# Editing an antibody against a Thiolapillus protein

The target is an endonuclease/exonuclease/phosphatase family protein from Thiolapillus sp., or possibly one domain of it.

Target sequence: MPNIIQWNVRGLRANFEELRLLCNQYNPQIVAVQECQLRKDKIINLTGFSGLTKSSPGDNATGGVTLYIHKSVLFSEIKLDTDLQAVAVRVS

Starting antibody Fv, numbered sequentially along each chain: VH: QVQLQQSGPRLVRPSQTLSLTCAISGDSISGTLAFYSWIRQSPSRGLEWLGRTFVANKITNDYAVSVKSRITVNPDTSRNQFTLQLNSVTPEDTALYYCARRLILNRENIIWGQGTLVTVSS VL: QSALTQPASVSGSPGQSITISCTGTSSEVKNLKYVSWYQQHPDKAPKVLLYEDSFRASGVSSRFSGSKSGNTASLTISGLQAEDQADYHCSSKAGSLTYVFGGGTKLTVL

Structure prediction before any mutation:
């Protein structure tokens, strides 16, 4: 059974050490975070995970979502044709 | 509403162990993702973060470098409380001791105990 | 010696603005990270005013504002009122999930 963490972090950089603590405690296969507040095209690497990030349009560090999938999980990205801050994957 | 109630002796002799207890009401230490911390305050050093415990699948603790060799913070989930033990105290450990709880998922949400003035003297 | 340096005292008159500084001074805090500010009245526990450098905690007046530049954070109190007379403390993350505090600043409203 996969463990999943979902967290509205309100600043991923500010909360990254706490996220790592939770990951070490619960060994999640999927981690979904919101309000990452990263500048466009910035990614924060979570060791052991592949990350997909969708930031707000423009150059503002507001909003944004990130989906981390543990590298042991086979997945493919589902491309969403939308301006909404959304990411999707299909897991096997 | 969440409250932290402190207890413990107010006078400790040098070289002994300072022990304080923080009882939690309105919240479960094992069911809340929070740092349960001890902080002390003295005129010469101001506020000083001493350490914390985190209770999840495992109990993990972190301590300030200045006291790391002498400090233990223990959660007691059955009594819904956590303790401070500070070994080999000296008069420099005289301070007002606070316990505090800070939510990991909402860091502005911090609750303090009422404070316990501990004097270390002969 | 606090890892963060604050002035020992600051004073101002009602209606004025004052600023309290907080500067990292040790190897434990080479750069300030996610600064918080606390207000403490006599015989009371500290109360959070600002977190993450500049965000106001719930219920805190807009008269309190924060900023950070380089290795110095600042708390500014505008429209000073008698009830602002208190001790003010800054804090920063240090190392992995540890914290340090400043030595505190006593604000007197004259």
């Amino acid at each position: 059974m996969p463990n999943i963490i979902q967290w509205n972090v309100r600043g991923l950089r500010a909360n990254f050490e706490e996220l790592r603590l939770l990951c070490n405690q619960y060994n999640p296969q999927i981690v979904a975070v919101q309000e990452c507040q990263l500048r466009k095209d910035k990614i924060i690497n979570l060791t052991g995970f592949s990350g997909l990030t969708k930031s707000s349009p423009g150059d503002n560090a507001t909003g944004g979502v990130t989906l981390y999938i543990h590298k042991s999980v086979l997945f493919s990205e589902i491309k969403l044709d939308t301006d909404l801050q959304a990411v999707a994957v299909r897991v096997s | 509403q969440v409250q932290l109630q402190q207890s413990g002796p107010r006078l400790v002799r040098p070289s002994q162990t300072l022990s304080l207890t923080c009882a939690i009401s309105g919240d479960s230490i094992s069911g809340t993702l929070a740092f349960y911390s001890w902080i002390r305050q003295s005129p010469s050093r101001g506020l000083e973060w001493l350490g914390r415990t985190f209770v999840a699948n495992k109990i993990t603790n972190d301590y300030a470098v200045s006291v790391k060799s002498r400090i233990t913070v223990n959660p007691d989930t059955s009594r819904n409380q956590f303790t401070l033990q500070l070994n080999s105290v000296t008069p420099e450990d005289t301070a007002l001791y606070y316990c505090a709880r800070r939510l990991i998922l909402n860091r502005e949400n911090i609750i303090w105990g009422q404070g316990t003035l501990v004097t270390v003297s002969s | 010696q606090s890892a963060l340096t604050q002035p020992a005292s600051v004073s101002g008159s009602p209606g004025q603005s004052i600023t309290i500084s907080c500067t990292g001074t040790s190897s434990e805090v080479k750069n300030l990270k996610y600064v918080s500010w606390y207000q403490q009245h006599p015989d009371k526990a500290p109360k959070v005013l600002l977190y993450e450098d500049s965000f106001r905690a719930s219920g805190v007046s807009s008269r309190f504002s924060g900023s950070k530049s380089g290795n110095t954070a600042s708390l500014t109190i505008s429209g000073l009122q008698a009830e602002d007379q208190a001790d003010y403390h800054c804090s920063s993350k240090a190392g992995s999930l540890t914290y340090v505090f400043g030595g505190g600043t006593k604000l007197t409203v004259l």

All structures and effects on binding here are a prediction model's presumably reasonable guesses, and none has been measured.

## The light-chain loops and CDR-H2

Light-chain Phe55 has no steady target contact, and light-chain Gly95 only grazes target Glu17. What comes of editing Phe55 to Lys and Gly95 to Pro together?

This candidate outperforms the start in silico and becomes the running best. Neither position gains a contact, but heavy-chain Arg107 adds a hydrogen bond to the backbone of target Ala14. Target Glu17 gains a salt bridge with light-chain Lys93 and loses a hydrogen bond with the backbone of light-chain Leu97. The benefit may be indirect, and neither edit can be credited alone.

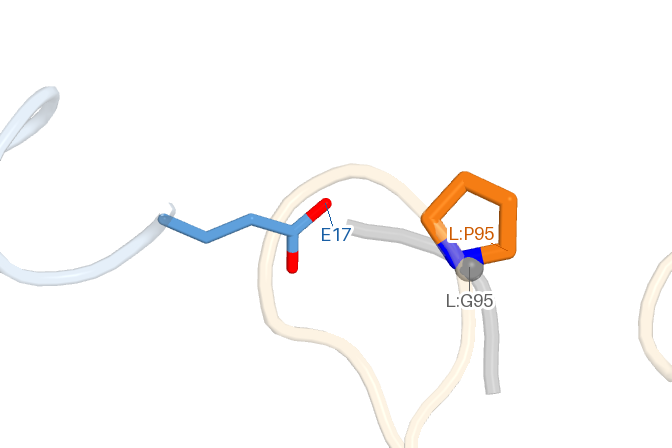
Light-chain Gly95 to Pro beside target Glu17, with the old residue gray, the new one orange and the target blue. Each close-up shows one of several predicted models, with close polar atoms joined by dashes; some don't hold up in repeat predictions, and the text doesn't count them.

Heavy-chain Asn57 hydrogen-bonds with target Gln25 and rests against target Tyr26. How does Asn57 to Arg fare?

Predicted binding is about the same, so Asn stays. Arg keeps those contacts and also leans on Gln25. The hydrogen bonds involve backbone atoms, which may explain why either residue serves.

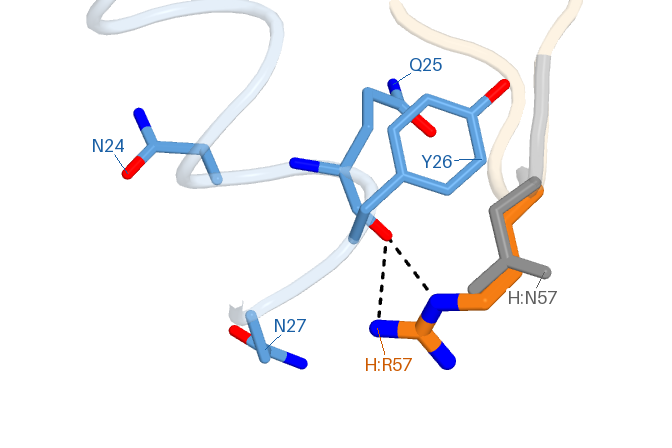
Heavy-chain Asn57 to Arg, with target Asn24, Gln25, Tyr26 and Asn27.

Heavy-chain Thr60 lightly brushes target Gln25, as light-chain Ser96 does target Glu17. What follows from Thr60 to Leu plus Ser96 to His?

The candidate is far less likely to bind, by the model, and both edits are dropped. The antibody cannot be placed reliably on the target, so no new contacts explain the result. Either larger side chain might crowd its surroundings.

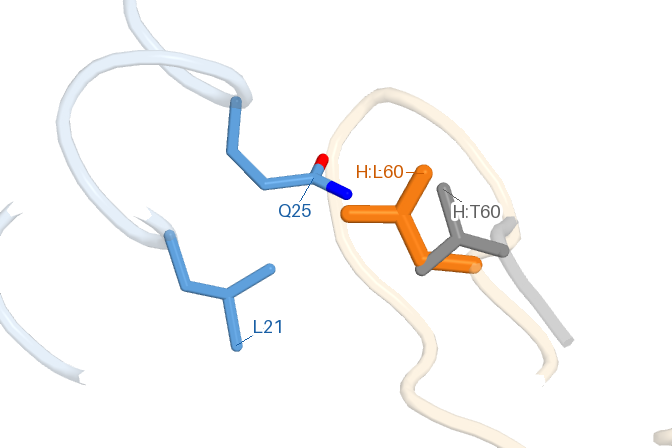
Heavy-chain Thr60 to Leu, laid onto the earlier design's pose near target Leu21 and Gln25.

What about heavy-chain Thr60 to Ile alone, at that same glancing contact with target Gln25?

It is predicted to be severely damaging, and Thr stays. Again no trustworthy pose emerges. Ile is branched like Thr but, like Leu, is larger and lacks a hydroxyl, suggesting that small size or polarity matters here.

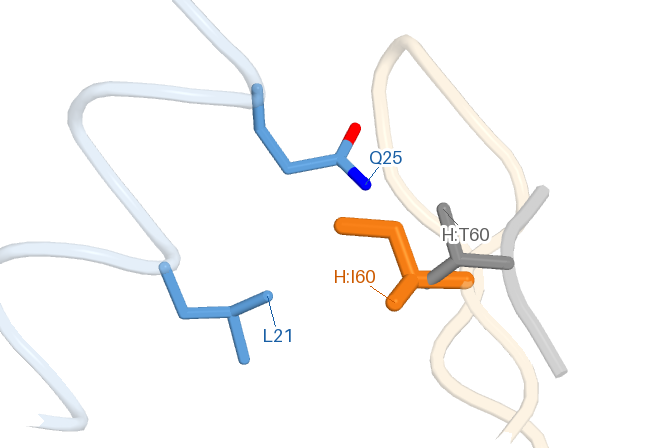
Heavy-chain Thr60 to Ile, overlaid on the earlier design's pose with target Leu21 and Gln25.

## Around target Glu17 and Glu18

Light-chain Lys93 forms salt bridges with target Glu17 and Glu18 and hydrogen-bonds to the backbone of target Ala14. What does Lys93 to Tyr do?

The candidate is expected to be a stronger binder and becomes the running best. Tyr lies against Glu17 and hydrogen-bonds to it. Heavy-chain Leu33, Phe35 and Asn57 gain contact with target Trp7, Glu18 and Gln25, respectively. Meanwhile, light-chain Leu97 loses its packing against both glutamates, and heavy-chain Arg107 its hydrogen bond to target Asn15. Replacing Lys may let the heavy chain settle more favorably, outweighing the lost salt bridges.

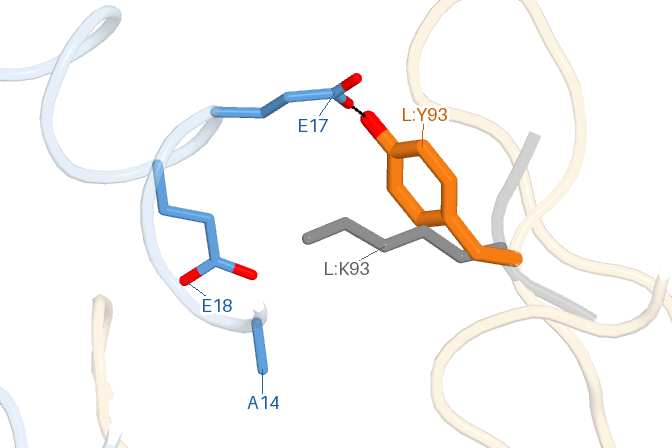
Light-chain Lys93 to Tyr, with target Ala14, Glu17 and Glu18.

Heavy-chain Ala56 nestles against target Gln25 and Tyr26, while heavy-chain Arg102 forms a salt bridge with target Glu18. How do Ala56 to His and Arg102 to Asn perform together?

They underperform the running best by a wide margin in silico and are discarded. The model settles on no dependable arrangement. His may be too bulky for the space Ala fills, and neutral Asn cannot form a salt bridge, but their effects cannot be separated.

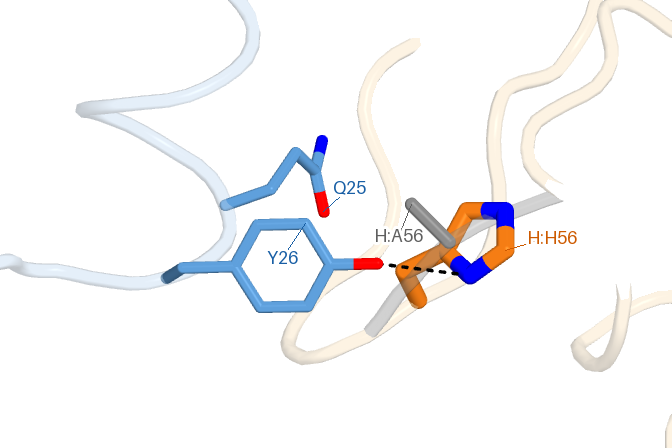
Heavy-chain Ala56 to His beside target Gln25 and Tyr26.

Heavy-chain Leu105 touches target Trp7, Asn15, Glu18 and Leu19, and its backbone hydrogen-bonds to Glu18. Light-chain Pro95 now has no steady target contact. What happens with Leu105 to Gly and Pro95 to Gly?

Predicted binding is stronger, and both edits enter the running best, returning light-chain position 95 to its starting residue. Gly105 keeps only the backbone hydrogen bond. Heavy-chain Ile104 gains contact with target Leu22, and heavy-chain Lys58 with target Gln25 and the Asn24 backbone, while heavy-chain Leu33 and Asn57 lose some contacts. Glycine's small size and flexibility may help the loop fit the target helix, though either edit could be responsible.

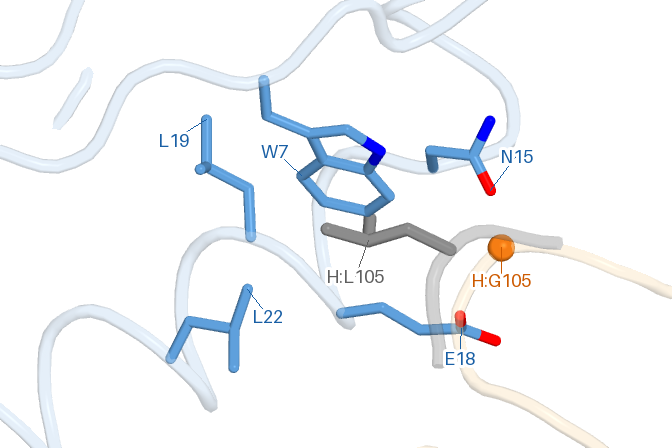
Heavy-chain Leu105 to Gly among target Trp7, Asn15, Glu18, Leu19 and Leu22.

In this running best, light-chain Tyr93 only skims target Glu17. What is the effect of Tyr93 to Ala?

The edit is predicted to be tolerated without clear gain, so Tyr stays. Ala makes no steady target contact. This suggests that the earlier benefit came more from removing Lys than from adding a ring, although other residues have changed since.

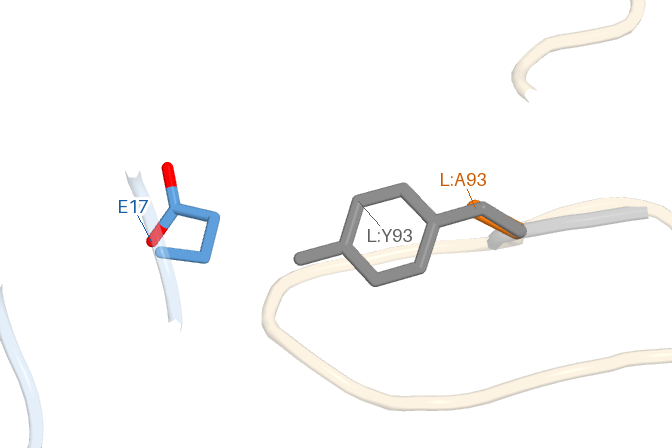
Light-chain Tyr93 to Ala near target Glu17.

## Along the target helix and the loop before it

Heavy-chain Lys58 hydrogen-bonds to the backbone of target Asn24, and holds target Gln25 through packing and a bond from its own backbone. Light-chain Tyr34 hydrogen-bonds to the backbone of target Arg13 and touches target Ala14. Where do Lys58 to Arg and Tyr34 to Phe lead?

This candidate is about as likely to bind as the running best, by the model, and is not adopted. Arg retains the Gln25 contacts, and Phe sits against Arg13 and Ala14. The lost hydrogen bonds to Asn24 and Arg13 seem dispensable, or are offset by packing.

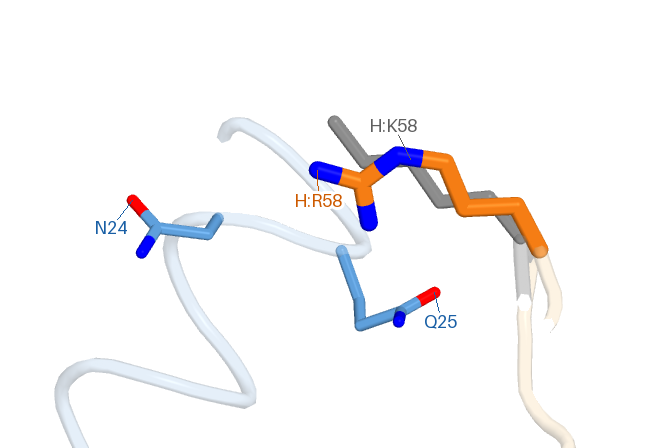
Heavy-chain Lys58 to Arg, with target Asn24 and Gln25.

Heavy-chain Phe35 presses against target Glu18 and Leu21, and the backbone of heavy-chain Gly105 bonds to that same Glu18. What results from Phe35 to Asn with Gly105 to Asn?

Predicted binding is much weaker, and neither edit is kept. The pose is too uncertain to yield contacts. Losing the ring over hydrophobic Leu21 is a plausible cause, as is restricting the loop at position 105.

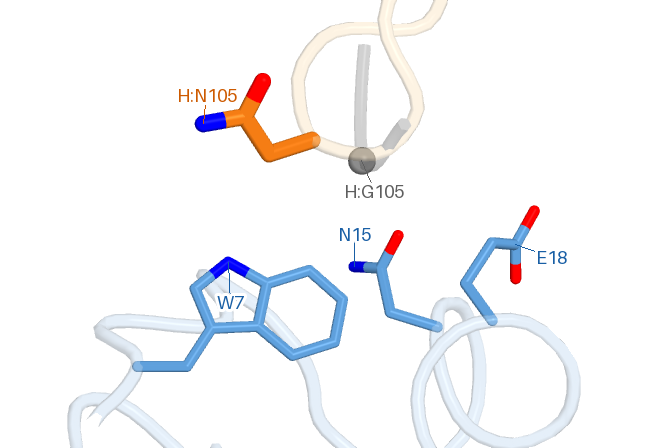
Heavy-chain Gly105 to Asn, with target Trp7, Asn15 and Glu18.

Heavy-chain Lys58 engages target Asn24 and Gln25, whereas light-chain Glu28 has no lasting target contact. How does Lys58 to Arg do when paired with Glu28 to Asp?

The pair roughly matches the running best in silico and is left out. Arg reproduces the contacts of Lys, and Asp still has no steady partner on the target. Both edits conserve charge, which probably limits their effect.

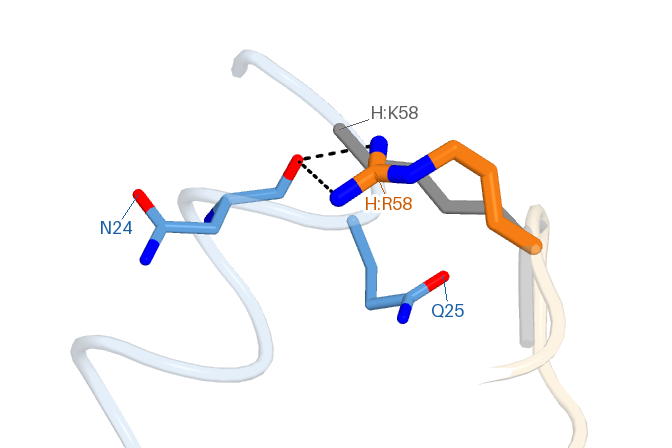
Heavy-chain Lys58 to Arg beside target Asn24 and Gln25.

## The heavy chain against target Glu18 to Gln25

Heavy-chain Ile104 lies against target Glu18 and Leu22. What does the model make of Ile104 to Leu?

The candidate is expected to bind about equally well, so Ile remains. Leu keeps both contacts and also reaches target Trp7, an addition that apparently contributes little.

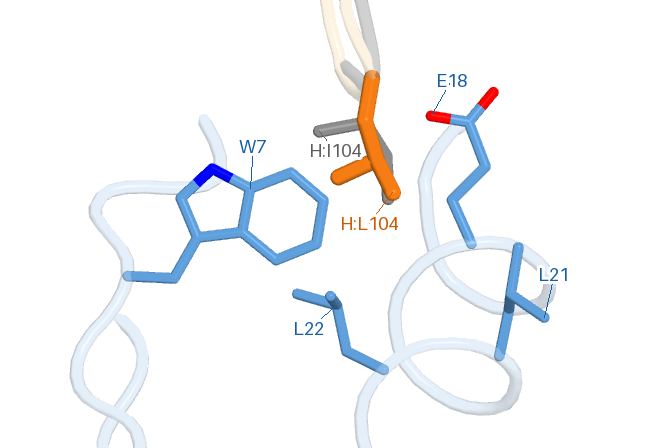
Heavy-chain Ile104 to Leu, with target Trp7, Glu18, Leu21 and Leu22.

And what of heavy-chain Ile104 to Met, starting from the same contacts with target Glu18 and Leu22?

Predicted binding again hardly changes, and the running best stands. Met also touches target Trp7, Glu18 and Leu22. The position seems to accept similarly sized hydrophobic side chains regardless of branching.

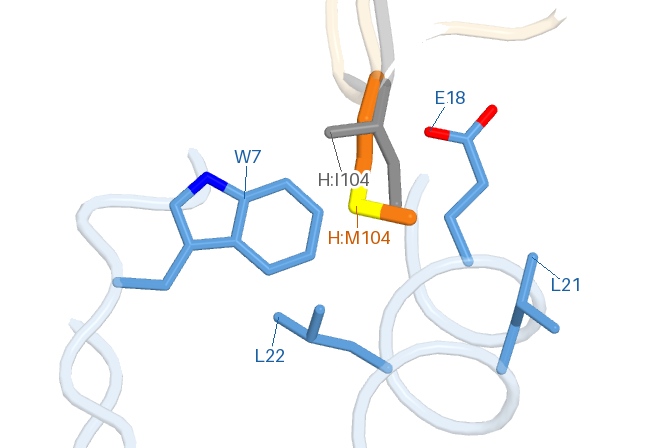
Heavy-chain Ile104 to Met among target Trp7, Glu18, Leu21 and Leu22.

How does heavy-chain Lys58 to Arg fare by itself, where Lys meets target Asn24 and Gln25?

It is predicted to be neutral and is not carried forward. Arg preserves the hydrogen bonds and packing, so these long, positive side chains appear interchangeable here.

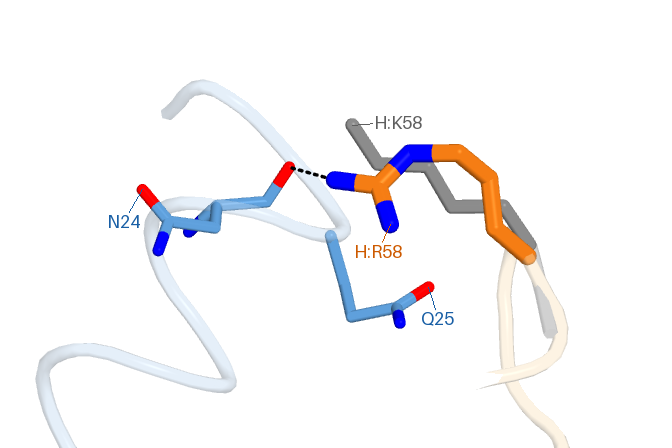
Heavy-chain Lys58 to Arg next to target Asn24 and Gln25.

Heavy-chain Phe54 rests on target Leu21 and Gln25. What follows from Phe54 to Arg?

The candidate is expected to be a far weaker binder, so Phe stays. Arg touches only Leu21, and the antibody shifts. Heavy-chain Phe35 loses target Glu18 and Leu21, and heavy-chain Ala56 loses target Gln25. New contacts, including heavy-chain Ile104 with target Leu21 and light-chain Lys55 with target Arg10, do not compensate. A charged side chain probably suits this hydrophobic patch poorly.

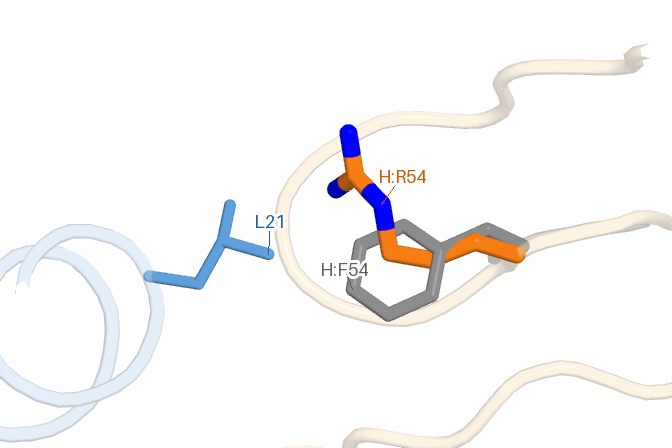
Heavy-chain Phe54 to Arg near target Leu21, with the old binder laid onto the new pose.

## The whole interface

The overall best carries heavy-chain Leu105 to Gly, light-chain Phe55 to Lys and light-chain Lys93 to Tyr. It far outperforms the start in silico, and its interface is predicted with confidence.

Final sequence: VH: QVQLQQSGPRLVRPSQTLSLTCAISGDSISGTLAFYSWIRQSPSRGLEWLGRTFVANKITNDYAVSVKSRITVNPDTSRNQFTLQLNSVTPEDTALYYCARRLIGNRENIIWGQGTLVTVSS VL: QSALTQPASVSGSPGQSITISCTGTSSEVKNLKYVSWYQQHPDKAPKVLLYEDSKRASGVSSRFSGSKSGNTASLTISGLQAEDQADYHCSSYAGSLTYVFGGGTKLTVL

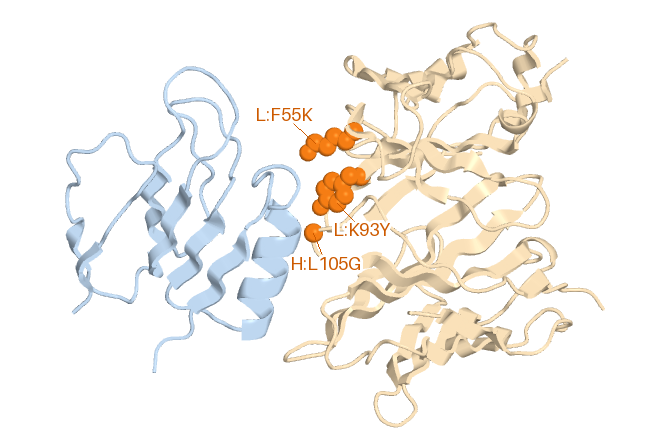
The final complex, with the target pale blue, the binder pale orange and side chains that differ from the start as orange spheres.

The predictions favor a heavy chain that covers the target helix around Leu21 and Leu22 with hydrophobic side chains: Phe at 54, probably Phe at 35, and Ile, Leu or Met at 104. Beside target Gln25 and Tyr26, backbone hydrogen bonds allow some freedom, with Asn or Arg at heavy-chain 57 and Lys or Arg at 58. Compact residues appear preferable nearby: Thr at heavy-chain 60 and, judging only from paired edits, Ala at 56 and Gly at 105.

Heavy-chain Arg102 and Arg107 supply positive charge to target Glu18, yet light-chain 93 appears to do better uncharged, as Tyr or Ala. Either Tyr or Phe at light-chain 34 can cover target Ala14.

The predictions argue against Arg at heavy-chain 54 and larger hydrophobic residues at 60. They also disfavor the heavy-chain pairs His56 with Asn102 and Asn35 with Asn105. Extra contacts alone do not ensure stronger predicted binding.